Substitutions at the interface of a nanobody with a Brachyspira DUF4241 protein

A tyrosine on a strand of the target, a DUF4241 domain-containing protein from Brachyspira, marked the site examined here. The site also took in a proline, further aromatic residues, a glutamine and loops rich in aspartate and glutamate.

Target sequence: MDKDFKQQFDKVKHLLVPSFDLDKPFRDKKFNDTELDILDIGEVNLSSGKIIACDPLAYMYDDQVSPFIQTVKPNKYKVSLLIIKDEERISIAKISFSDKEPKRYELAVTGEEDLSEVEEGEFFGYPVDAGMGCFCDYDAAKKYFEYENKLEEESGGDFDNRYDDLFSDLLEDNAKKNPKYQSEYGDWLNWNVPESDSNIVLFTSGYGDGYYPSYFAYDENDNICALYTIFIDLNDEEDEDSDDE

Starting nanobody (VHH) sequence: QVQLVESGGGLVQTGDSLRLSCAASGRTFLILSMGWFRQAPGKERELVAAILTYSDDTYYADFAKGRFTISRDNAKNMLYLRMSSLKPEDTAVYYCAAGLRNRLPTSPDDVRYWGQGTQVTVSS

All structures and outcomes were computed predictions, with none measured in an assay. Residues are numbered sequentially along each chain, not by an antibody scheme. Every substitution was made in the binder, and each mutant was built from and compared with the best design so far, called the reference.

In the starting design, which was the first reference, binder L32 in CDR1, Y54 in CDR2 and N102 in CDR3 gathered around that tyrosine, target Y211. CDR1 also reached target Q64 and E112, while CDR3 ran along the target's acidic stretch from D114 to E122.

With L30A in CDR1, predicted binding to the target dropped sharply. Binder L30 had rested against target E112, and the mutant could not be placed on the target with confidence. The shorter alanine may have removed support for the loop, although there was no reliable structure to confirm this. Leucine was kept.

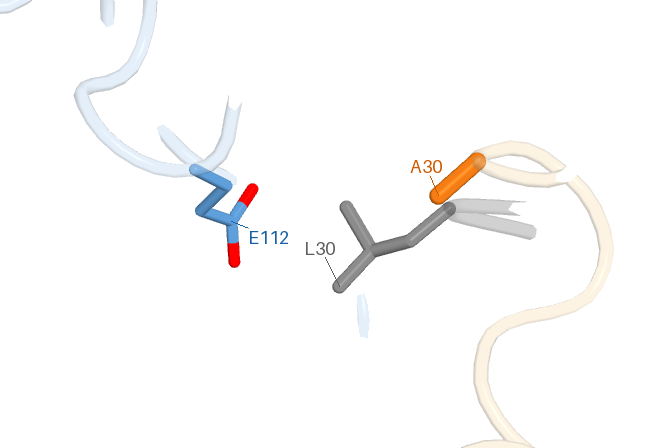
Binder substitution L30A beside target E112, with the old side chain in gray, the new one in orange and target residues in blue. Only one of the repeated predictions is pictured each time, with dashes for its possible hydrogen bonds; some don't hold up in repeat predictions, and the text doesn't count them.

The L100T mutant, altered in CDR3, was compared with the reference, and its predicted binding was judged about equivalent. Threonine preserved the leucine's contact with target D114 and added a hydrogen bond to it, while binder F29 shifted from target Q64 to E112. The new bond may only have repaid the cost of taking polar groups out of water. The reference was unchanged.

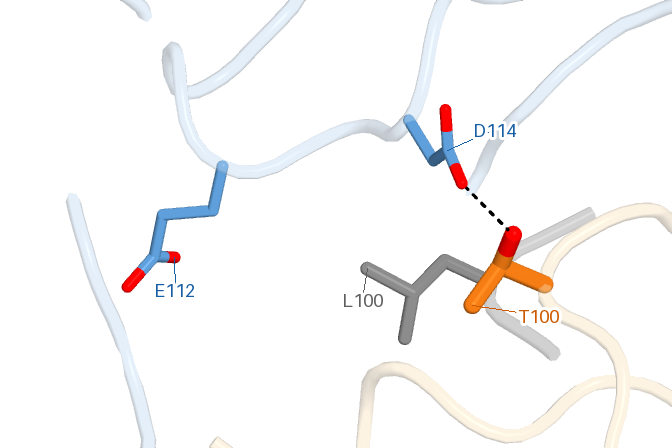
Binder substitution L100T with target E112 and D114.

The L32F mutant was expected to bind far less tightly than the reference. Binder L32 had lain against target Y211, and with phenylalanine no dependable arrangement of the complex emerged. The larger, rigid ring plausibly did not fit the space that leucine occupied. The substitution was set aside.

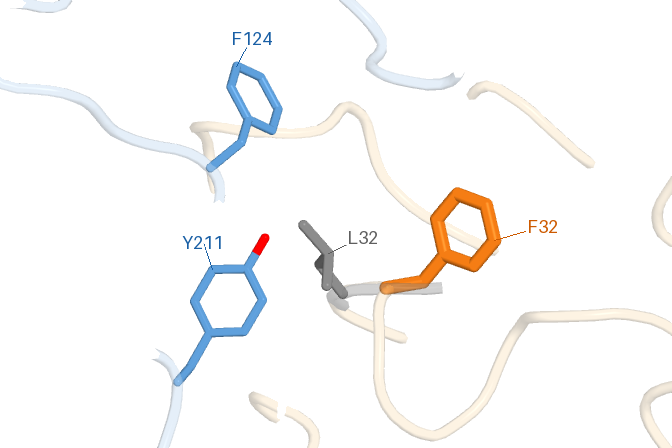
The L32F mutant laid onto the earlier design's pose, with target F124 and Y211.

With F29I and L100T together, predicted engagement with the target intensified greatly. Binder F29 had leaned on target Q64, whereas I29 met target P127 and binder R27 now lay against the glutamine. Binder T100 again formed a hydrogen bond to target D114. Since L100T alone had made little difference, the gain probably came from F29I, alone or in concert with it, a branched aliphatic side chain being a good match for a proline ring. This double mutant became the reference.

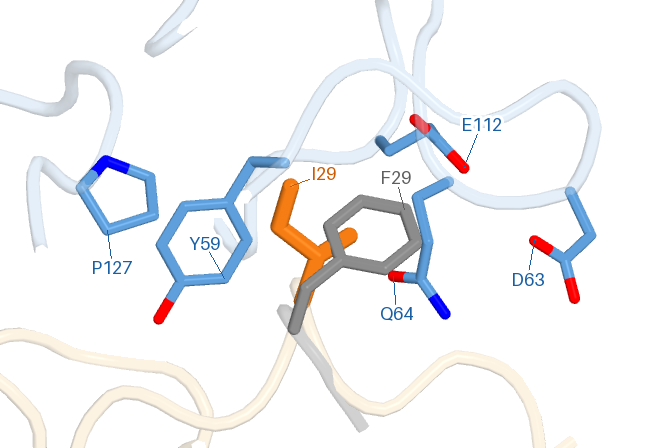
Binder substitution F29I with target Y59, D63, Q64, E112 and P127.

Given G26S in CDR1, modelled binding dropped. Binder G26 had only grazed target Q64, and serine made no lasting contact, but neighbouring binder R27 lost a hydrogen bond to target S66. Glycine permits backbone angles that other residues resist, so serine may have altered the path of the loop. Glycine was retained.

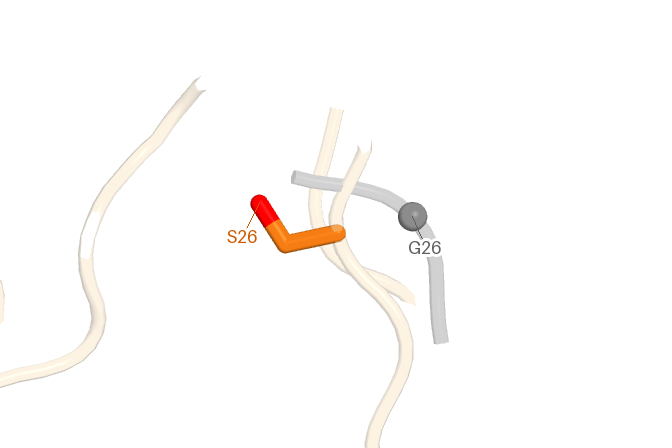
Binder substitution G26S, with the old binder laid onto the new pose and no target residue near enough to draw.

The N102P mutant, altered in CDR3, was set against the reference, and its predicted binding was judged better. The asparagine had touched target Y211, whereas proline sat against target F124. Elsewhere, the backbone of binder T28 gained a hydrogen bond to target Q64, binder I29 reached target Y59, and binder framework residue N74 met target D129. Contacts were lost between binder R27 and the backbone of target D63, binder Y54 and target P127, and, apart from their hydrogen bond, binder T100 and target D114. Proline probably suited the aromatic surface and may also have stiffened CDR3. The substitution was carried forward.

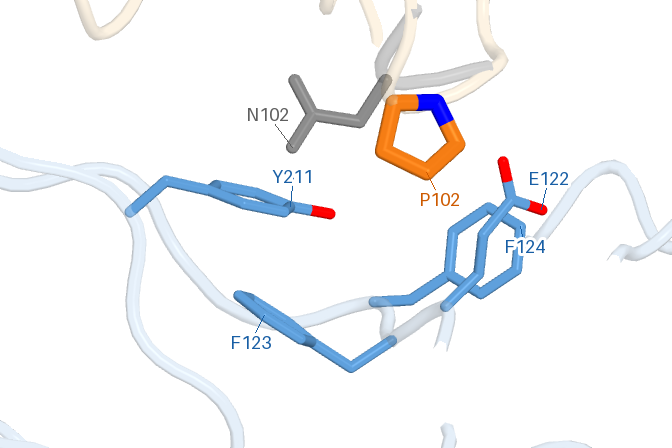
Binder substitution N102P with target E122, F123, F124 and Y211.

The mutant combining L32F and Y54R was expected to bind much less tightly than the reference. Binder Y54 had rested on target Y211. Arginine kept that contact, reached target P127 and G210, and formed a hydrogen bond to target Y59 and a salt bridge with target D129. However, binder F32 touched only Y211 where leucine had by now spanned target F124 and Y211, and binder T100 lost its hydrogen bond to target D114. The earlier L32F result made phenylalanine the likelier cause, leaving the effect of Y54R alone unknown. Neither substitution was kept.

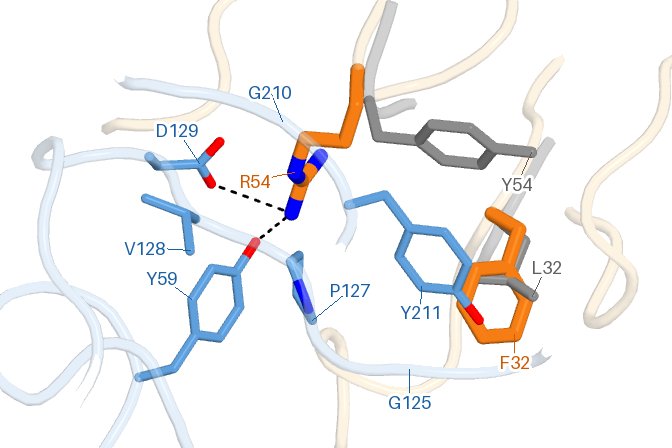
Binder substitutions Y54R and L32F with target residues including Y59, P127, D129, G210 and Y211.

For the R112K mutant in CDR3, computed engagement remained about steady. Neither arginine nor lysine at binder position 112 made a persistent contact with the target, consistent with a tolerated exchange of one positive side chain for another. The reference stood.

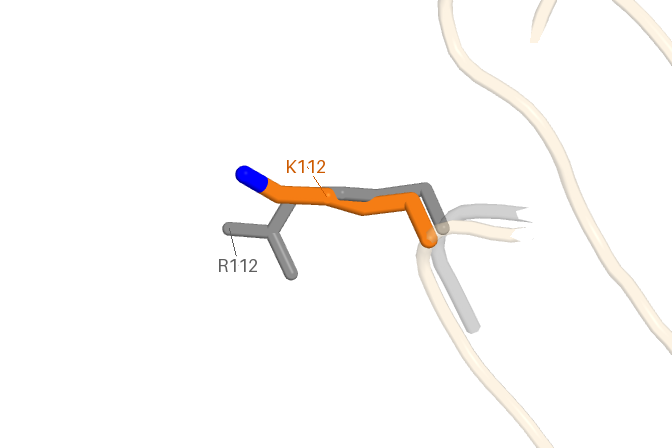
Binder substitution R112K, with no target residue near enough to draw.

With L32K, predicted binding fell steeply. Lysine kept the leucine's contact with target Y211 but not with F124, and binder T100 lost its hydrogen bond to target D114. Gains elsewhere, including a salt bridge from binder R103 to target E119, did not compensate. Although the site was acidic overall, this aromatic patch appeared to be a poor place for a charge. Leucine stayed.

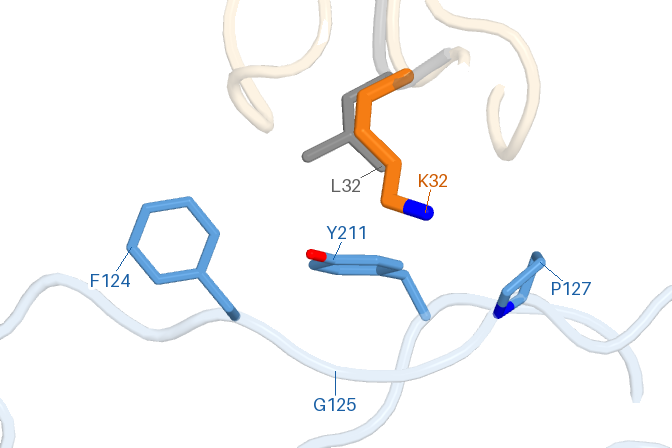
Binder substitution L32K with target F124, G125, P127 and Y211.

The R27H mutant in CDR1 was weighed against the reference, and its modelled binding was judged better. Like arginine, histidine lay against target Q64 and hydrogen-bonded to its backbone, but it gave up a hydrogen bond to target S66 and a salt bridge with target E112. In CDR3, binder T100 settled back against target D114, and binder R103 gained packing and a salt bridge with target E119. The compact ring may have let both loops seat better, outweighing the lost bonds. This mutant became the reference.

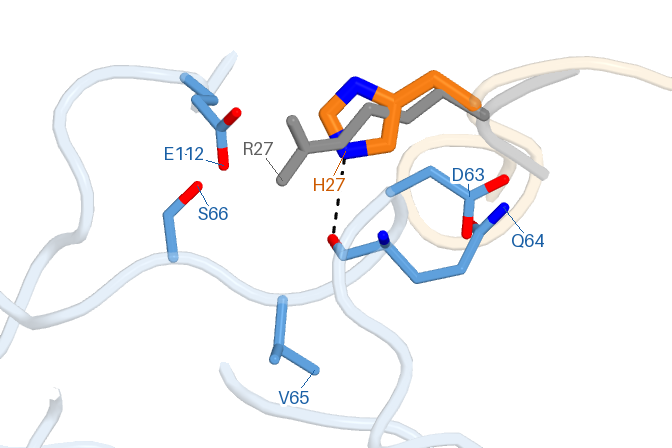
Binder substitution R27H with target D63, Q64, V65, S66 and E112.

The mutant carrying G26A and H27Y was predicted to hold the target far less tightly than the reference. Binder G26 and H27 had both hydrogen-bonded to target Q64, whereas alanine made no stable contact and tyrosine merely brushed target Y59. Binder T28 and I29 also lost their hold on the glutamine. The loss of a flexible glycine, the larger ring or both could have displaced this stretch of CDR1. Both substitutions were discarded.

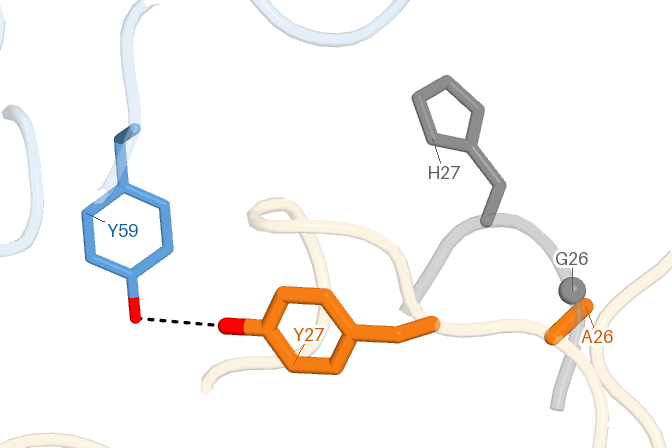
Binder substitutions H27Y and G26A with target Y59, the old binder laid onto the new pose.

With R103T, engagement with the target was predicted to fade. Binder R103 had formed salt bridges with target E117, E119 and E122 and a hydrogen bond to the E117 backbone, while threonine scarcely reached E122. Binder R101 traded its salt bridge with target D114 for one with E122, and binder L32 slipped off target F124. A short, neutral side chain seemed unable to serve this cluster of carboxylates, and arginine was retained.

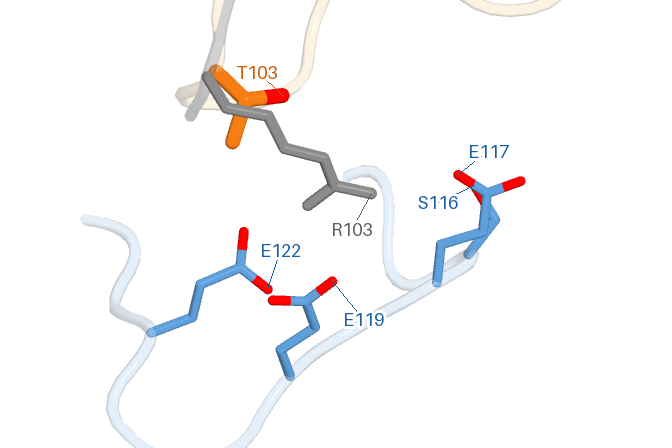
Binder substitution R103T with target S116, E117, E119 and E122.

Given L32R, computed binding dropped greatly. Arginine stayed against target Y211 and hydrogen-bonded to it and to the backbone of target G125, but lost the leucine's contact with target F124. Binder T100 also parted from target D114. As with lysine, this suggested that a well-fitting nonpolar side chain across both rings mattered more than added polar bonds. The reference was unchanged.

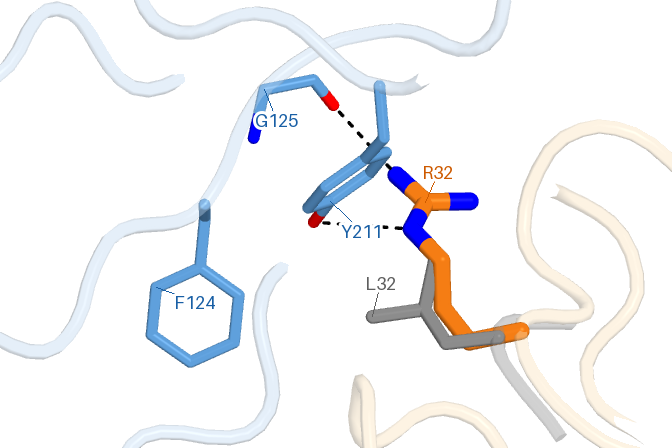
Binder substitution L32R with target F124, G125 and Y211.

The R101Y mutant was compared with the reference, and its predicted binding was judged worse. Binder R101 had made salt bridges with target D114 and E117 and a hydrogen bond to target S116. Tyrosine hydrogen-bonded to the same residues, reaching E117 through its backbone, but could not pair with their charges, and binder T100 lost its packing against target D114. Neutral bonds apparently did not replace a positive charge here, so arginine stayed.

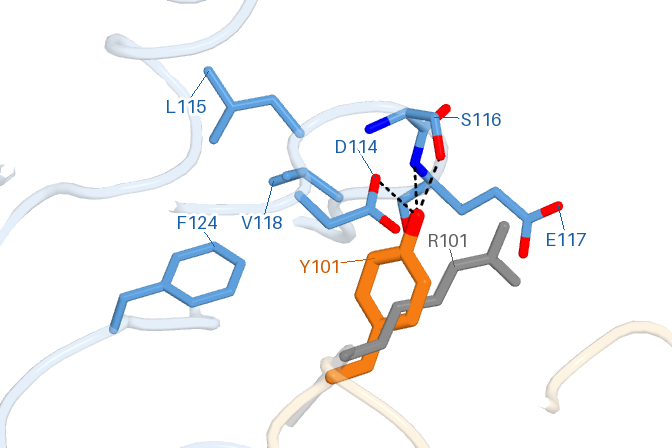
Binder substitution R101Y with target residues including D114, S116, E117 and F124.

The mutant with P102T and R103G was expected to bind far more weakly than the reference. Binder P102 had rested on target E122 and F124, and binder R103 had engaged the glutamate cluster. No reliable placement was obtained for the mutant. Lost charge and a looser CDR3 were both plausible causes, but the share of each substitution could not be separated, and neither was kept.

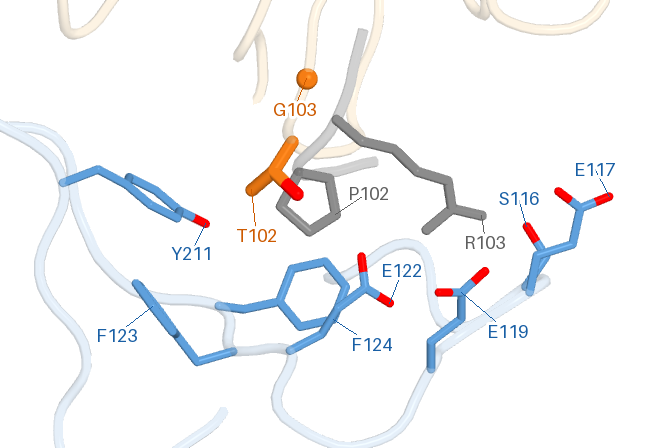
Binder substitutions P102T and R103G with target residues including E117, E119, E122 and F124.

The best design overall carried R27H, F29I, L100T and N102P. It was predicted to bind far better than the starting nanobody, and its interface was modelled with confidence.

Final sequence: QVQLVESGGGLVQTGDSLRLSCAASGHTILILSMGWFRQAPGKERELVAAILTYSDDTYYADFAKGRFTISRDNAKNMLYLRMSSLKPEDTAVYYCAAGTRPRLPTSPDDVRYWGQGTQVTVSS

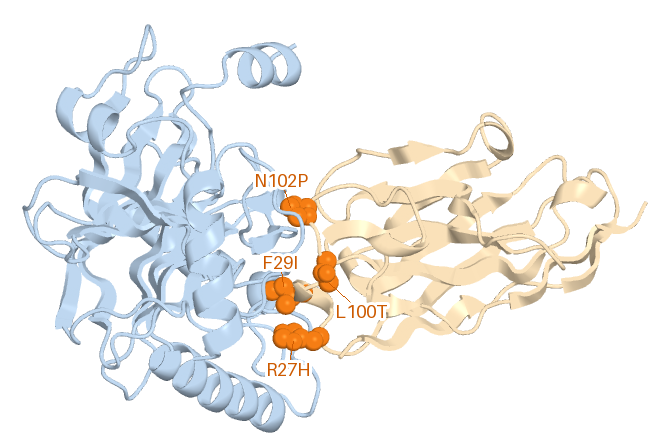
The whole final complex, with the target in pale blue, the binder in pale orange and the side chains that differ from the start as orange spheres.

Taken together, the predictions favored a binder that matched three parts of the target. Around target Q64, they favored hydrogen bonds from binder residues 26 to 29, largely through the backbone, with glycine at 26, histidine at 27 and an isoleucine at 29 that also reached target Y59 and P127. Leucine was preferred to alanine at binder position 30, against target E112. On the aromatic patch of target F124 and Y211, they favored binder leucine at 32 and proline at 102, with binder Y54 alongside. Along the target's acidic loop, they favored arginines at binder positions 101 and 103, while threonine at 100 supplied a hydrogen bond to target D114 without a clear benefit of its own. The changes to avoid, by these predictions, were replacing binder G26, shortening L30, placing an aromatic or positively charged side chain at 32, and removing the charge at 101 or 103. Added hydrogen bonds or salt bridges did not rescue mutants that disturbed the fit at binder position 32.